# Mutating a minibinder against a ChrR-like cupin protein

The target is a ChrR-like cupin domain-containing protein from Planctomycetota, possibly a single domain of it.

Target sequence: MYHLKLHAEKVAWAPLDFPGVSLRVLFTDPASGTMSVLTRMAPGASIPAHLHTKADETVYVLEGDFVEEGTSHGPGSFFAGKAGVPHGPHGTVGGCVVLTTFSAELDFVLV

Starting binder sequence: RRRLSDLTADTHEERVRILYELAEKYNASPALYEAIDVAEAQPPDPVVFKMLLSQLDVFVARKQ

A model of the two together, with the target as the first chain:
């Protein structure tokens, strides 16, 4: 039995302090700090290069274009990153929605 | 070095109070205030609290 069932459309978007970037928090686990979110980036939005000190990260592109290292990636693209390893900047031309998972307590350290 | 994300709080009311107090103290962006408003309207979540504190850490670091 799943302990959580929801429809993502019922979860409010909350902005991050990066223009045009918002999150929908789908799942959290206080014991581990684990978090699963939808990340929405408006057309032309970017997230500066950064690392997470504790969390491994996965990204699955659901909609639009996700620009990473100068290459555009469409729906179905998947990325994994290790805690402590810098990644980004992330961008988008037309806007995107990605599913992002974090394996531990999330922070941002800009590089 | 002390990070805002090291702060703890046991109740939703206390978490929301801390976030608004810090936002005011550091003259946070409209986006950070909106994020706190959304969290206030949602069920209590200590993981979201820590994430918002880390966003404030980034905001404060960038103002230096």
């Amino acid at each position: 039995m799943y302990h959580l069932k929801l429809h993502a459309e019922k979860v409010a978007w909350a902005p991050l302090d990066f223009p045009g970037v918002s999150l929908r928090v789908l799942f959290t686990d206080p014991a581990s700090g684990t978090m699963s979110v939808l990340t929405r980036m408006a057309p032309g939005a970017s997230i500066p290069a950064h690392l997470h000190t504790k969390a491994d990260e996965t990204v699955y592109v659901l909609e639009g274009d996700f620009v990473e290292e100068g290459t555009s990636h469409g729906p179905g693209s998947f990325f994994a990153g290790k805690a402590g390893v810098p990644h980004g900047p992330h961008g988008t031309v037309g806007g995107c929605v990605v599913l992002t998972t974090f394996s531990a307590e999330l922070d941002f350290v800009l590089v | 070095r002390r990070r805002l994300s090291d702060l703890t709080a046991d109740t939703h009311e206390e978490r929301v109070r801390i976030l608004y107090e810090l936002a005011e103290k550091y003259n946070a962006s409209p986006a950070l205030y909106e994020a706190i408003d959304v969290a206030e309207a949602q069920p209590p979540d200590p993981v979201v609290f820590k994430m918002l504190l880390s966003q404030l850490d980034v905001f404060v670091a960038r103002k230096q």

All structures and binding effects described here are inferred by computation, and none has been observed experimentally.

## Design 1: D45E

Binder D45, in a loop, hydrogen-bonds to and rests against target T28. Does D45E reduce binding to the target?

Prediction: Yes, it reduces it sharply. No reliable bound arrangement emerges. Glutamate keeps the charge but adds a methylene, so the site probably depends on aspartate's exact reach. The starting binder remains the parent sequence.

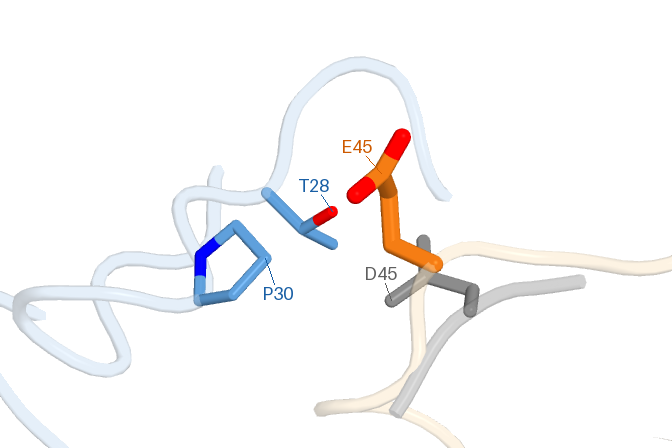
D45E overlaid on the earlier design's pose near target T28 and P30, with the old side chain gray, the new one orange and target residues blue. The close-ups each come from a single predicted structure, whose polar contacts are dashed; a bond that most other predictions lack is treated as absent in the text.

## Design 2: Q55H

Binder Q55, in helix 3, touches target L16 and hydrogen-bonds to the backbone of target D17. What is Q55H likely to do to binding?

Prediction: Likely diminish it. Histidine contacts target L16 and F108 but loses the hydrogen bond, perhaps because its ring cannot reach the backbone as the flexible amide does. The mutation is dropped.

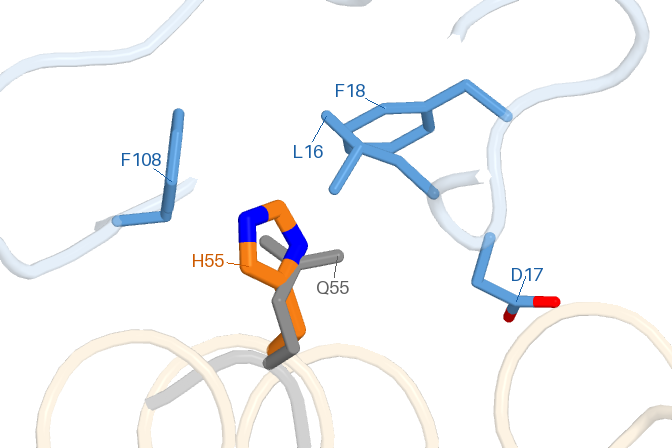
Q55H with target L16, D17, F18 and F108.

## Design 3: A35I

Binder A35, in helix 2, lies against target P15. State whether A35I is favourable or unfavourable for binding.

Prediction: Strongly unfavourable. The complex cannot be modelled with confidence. Alanine's methyl group probably fills the available space, and isoleucine would push the helix away from the target loop. The parent sequence keeps A35.

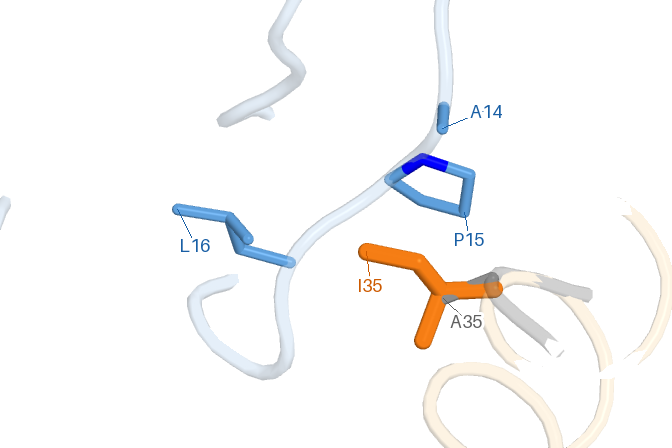
A35I with target A14, P15 and L16.

## Design 4: D45V

Does D45V, which replaces the binder's hydrogen-bonding partner for target T28, reduce binding?

Prediction: Yes, severely. The binder finds no dependable position on the target. Valine is compact but cannot hydrogen-bond through its side chain. Together with D45E, this suggests that both length and polarity matter, and D45 stays.

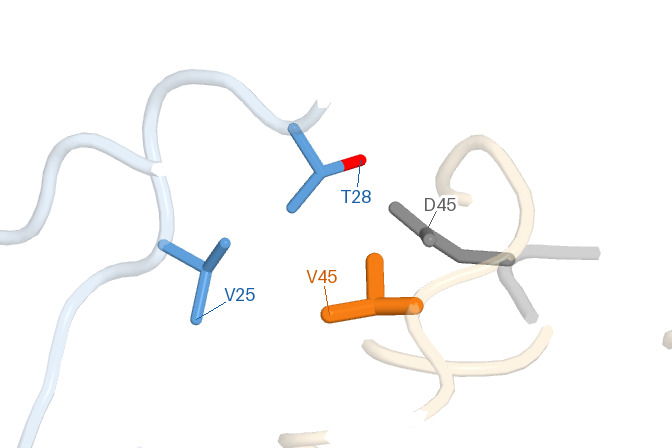
D45V with target V25 and T28.

## Design 5: A35V

What is A35V, at the binder alanine that meets target P15, likely to do to binding?

Prediction: Likely diminish it greatly. Again, no convincing complex forms in the model. Even valine may be too bulky here, and like isoleucine it branches at the beta carbon, which suits a helix less well than alanine does. The mutation is discarded.

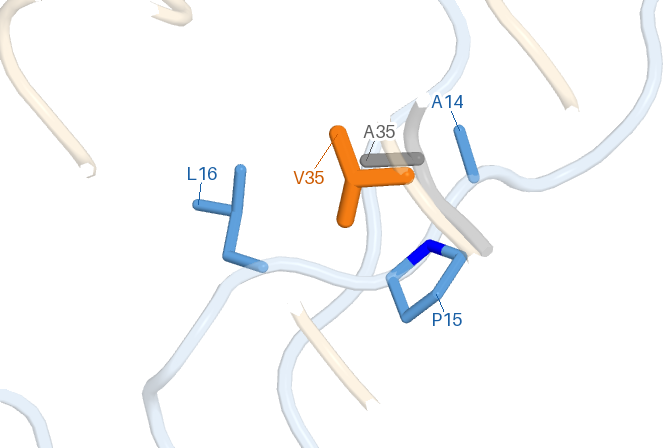
A35V with target A14, P15 and L16.

## Design 6: A39F

Binder A39, in helix 2, makes no consistent contact with the target. State whether A39F is favourable or unfavourable for binding.

Prediction: Favourable. Phenylalanine makes no consistent target contact either, so direct interactions do not explain the gain. The ring may improve packing within the binder and steady its binding face. The A39F design becomes the parent sequence.

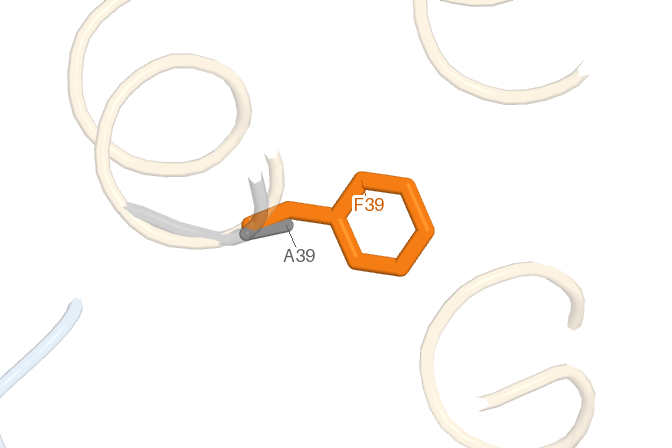
A39F, with no target residue close enough to be drawn.

## Design 7: E34M

Binder E34, in helix 2, leans on target P15. Does E34M reduce binding to the target?

Prediction: Yes, it reduces it. Methionine still touches P15, and binder R62 gains a hydrogen bond to the target D17 backbone. However, binder Q55 loses its bond to that backbone, and binder A35 loses contact with P15. Removing the charge may subtly shift the helix. E34 is retained.

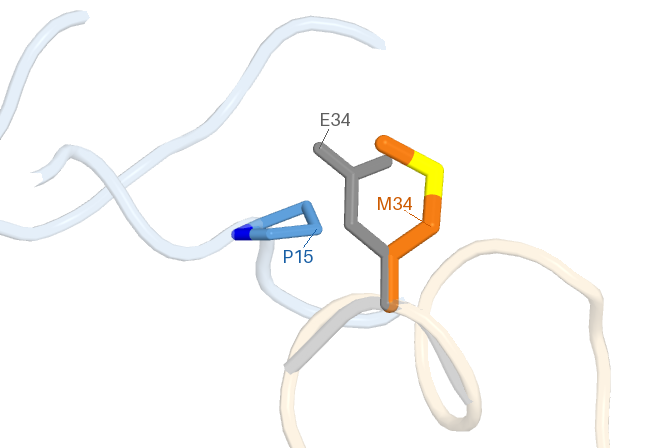
E34M with target P15.

## Design 8: V38I

Binder V38, in helix 2, sits against target A14. What is V38I likely to do to binding?

Prediction: Likely little or nothing. Isoleucine keeps the A14 contact, apparently with room for its extra carbon. Binder V58 now touches target F18, and binder F59 and R62 engage target D17, while binder A35 slips off target P15. With no clear net benefit, the parent sequence stands.

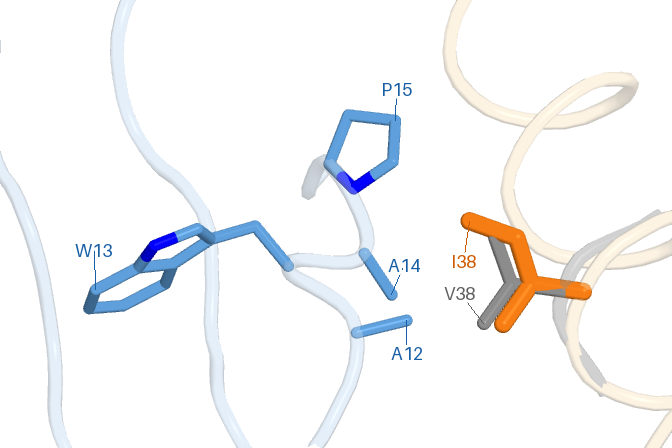
V38I with target A12, W13, A14 and P15.

## Design 9: A31E

Binder A31, in helix 2, also touches target P15. State whether A31E is favourable or unfavourable for binding.

Prediction: Unfavourable. Glutamate maintains that contact, and binder R62 gains the bond to the target D17 backbone, so the contacts reveal no obvious defect. Placing a charge against nonpolar proline, near acidic D17, may be costly. The mutation is not kept.

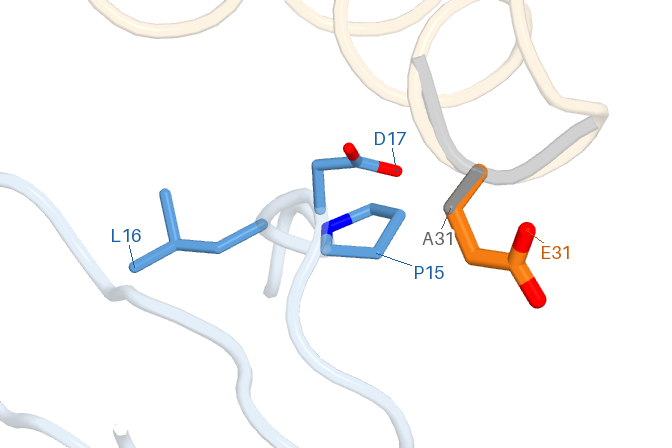
A31E with target P15, L16 and D17.

## Design 10: L22I

Binder L22, in helix 1, has no lasting contact with the target. Does L22I reduce binding?

Prediction: No, binding holds at about the same level. Isoleucine also stays clear of the target, and the binder probably accommodates a similar hydrophobic side chain. The parent sequence is unchanged.

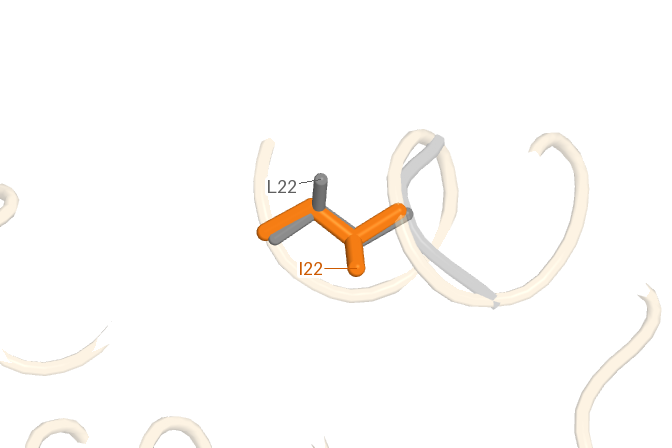
L22I, with no target residue near enough to show.

## Design 11: E34I

What is E34I, at the binder glutamate resting on target P15, likely to do to binding?

Prediction: Likely diminish it. Isoleucine touches P15, and as with methionine, binder R62 gains its backbone bond while binder A35 loses P15. That loss also occurs with the neutral V38I, so it is an incomplete explanation. This position may be exposed enough to prefer a charged side chain, and E34 stays.

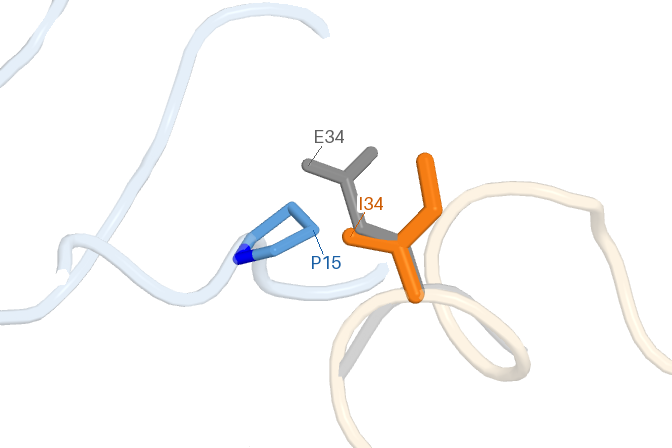
E34I with target P15.

## Design 12: V48D

Binder V48, in helix 3, nestles against V25 on a target strand. State whether V48D is favourable or unfavourable for binding.

Prediction: Highly unfavourable. The model yields no trustworthy binding mode. Aspartate would have to shed water to sit against a hydrophobic surface that offers its charge little compensation. The mutation is set aside.

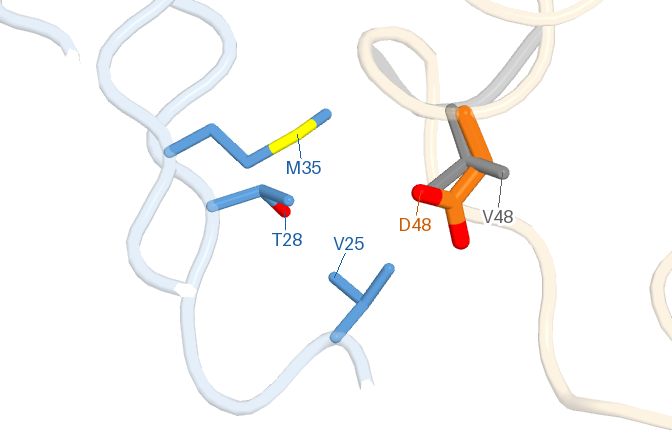
V48D overlaid on the earlier design's pose, with target V25, T28 and M35.

## Design 13: S29E

Binder S29, in a loop, hydrogen-bonds to target D17. Does S29E reduce binding to the target?

Prediction: Yes, by a wide margin. Glutamate makes no stable target contact, and new contacts from binder V58 to target F18 and binder F59 to target D17 do not compensate. The likely cause is replacing a hydrogen-bond donor with a charge that D17 repels. S29 remains.

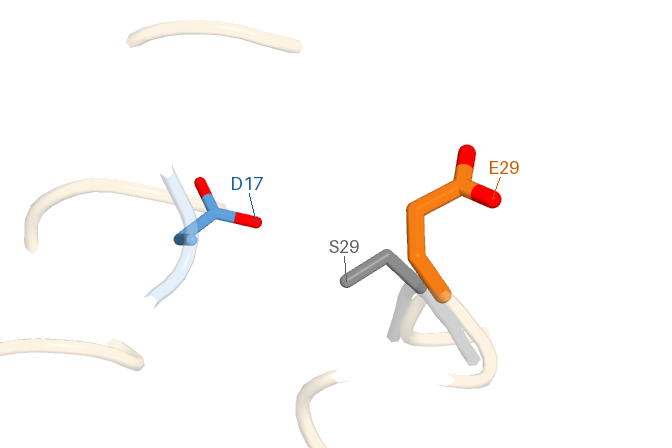
S29E with target D17.

## Design 14: P46R

Binder P46, at the start of helix 3, contacts target P30. What is P46R likely to do to binding?

Prediction: Likely nothing appreciable. Arginine keeps the contact, hydrogen-bonds to the P30 backbone and forms a salt bridge with target E105. Binder V58 also reaches target F18, but binder A35 and V47 lose target P15 and P30, respectively. Gains and losses may cancel, and the parent sequence keeps P46.

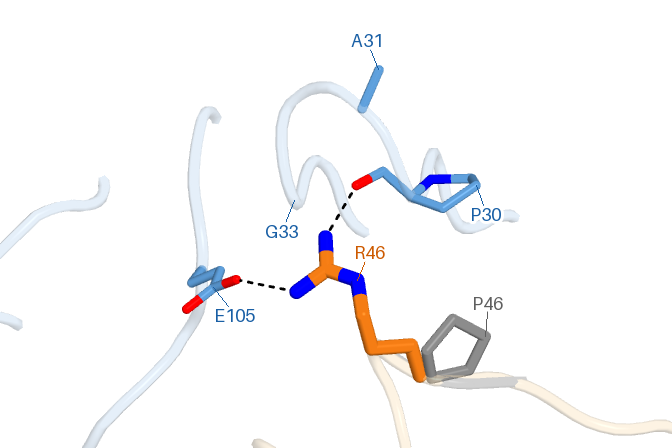
P46R with target P30, A31, G33 and E105.

## Design 15: K50E

Binder K50, in helix 3, lies alongside target E105. State whether K50E is favourable or unfavourable for binding.

Prediction: Unfavourable. Glutamate still touches E105, bringing like charges together. That repulsion probably outweighs binder R62's new contacts with target F18 and the D17 backbone. The mutation is not carried forward.

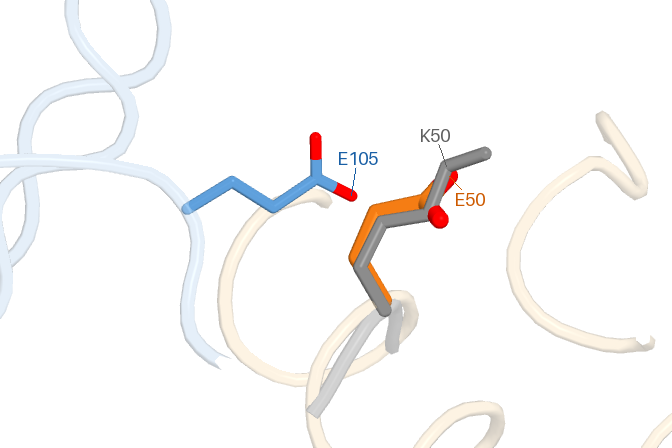
K50E with target E105.

## Design 16: D45W

Does D45W, at the binder aspartate that touches and hydrogen-bonds to target T28, reduce binding?

Prediction: Yes, drastically. As with glutamate and valine, no credible complex is obtained. The large indole probably cannot reproduce aspartate's short polar contact. Aspartate may also cap the start of helix 3, a role all three replacements would fill poorly. D45 is kept.

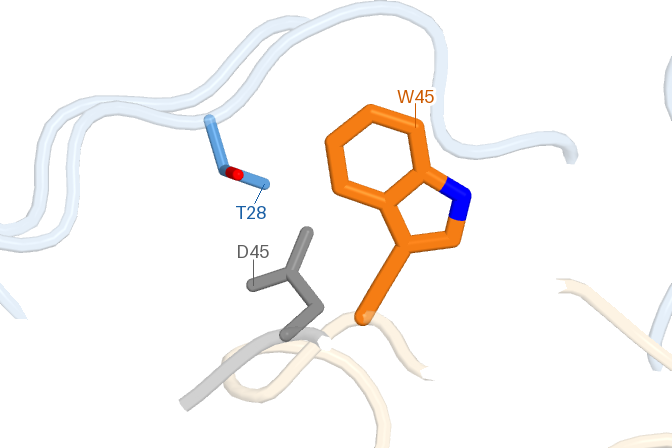
D45W with target T28.

## Design 17: S5I

Binder S5, in the N-terminal loop, only grazes target E105. What is S5I likely to do to binding?

Prediction: Likely enhance it. Isoleucine packs against target E105 and D107, plausibly covering their nonpolar carbons, which serine is too small to do. Binder M51 also gains contact with target L16, and binder R62 bonds to the target D17 backbone, though that bond appears in poorer designs too. S5I is carried forward.

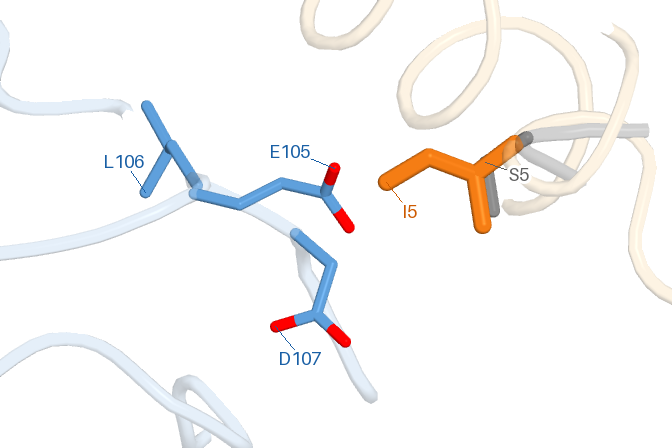
S5I with target E105, L106 and D107.

## What the predictions favour

The best design combines S5I and A39F. It is predicted to bind better than the starting binder, with a confidently modelled interface.

Final binder sequence: RRRLIDLTADTHEERVRILYELAEKYNASPALYEAIDVFEAQPPDPVVFKMLLSQLDVFVARKQ

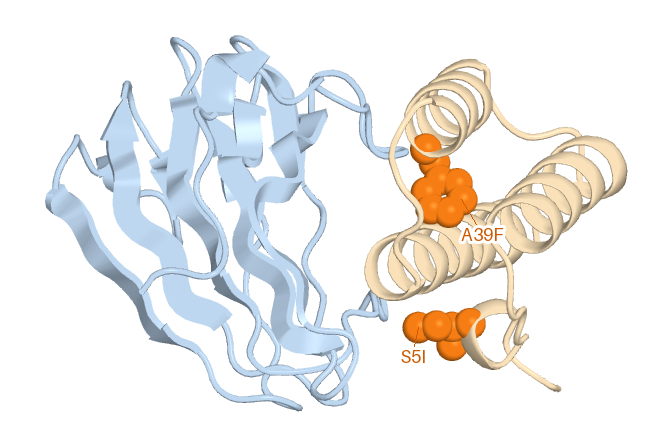
The whole final complex, with the target pale blue, the binder pale orange and the side chains that differ from the start shown as orange spheres.

Along the target loop from A14 to D17, the predictions favour a close fit: alanine at binder positions 31 and 35, glutamate at 34, and valine or isoleucine at 38. Target D17 calls for hydrogen-bond donors, with binder S29 as a partner and binder Q55 and R62 reaching its backbone.

On the target's strands, the models favour aspartate at binder position 45 for target T28. Beside it, hydrophobic binder V47, V48 and M51 cover target L23, V25 and M35, although only position 48 is tested.

Near target E105 and D107, isoleucine at binder position 5 is preferred to serine, binder R3 supplies a salt bridge, and lysine fares better than glutamate at binder position 50. Away from the interface, phenylalanine is favoured over alanine at binder position 39.

The predictions argue most strongly against replacing binder D45, enlarging A35, or putting an acid at 29 or 48. Smaller penalties follow histidine at binder position 55, hydrophobic residues at 34, and glutamate at 31 or 50.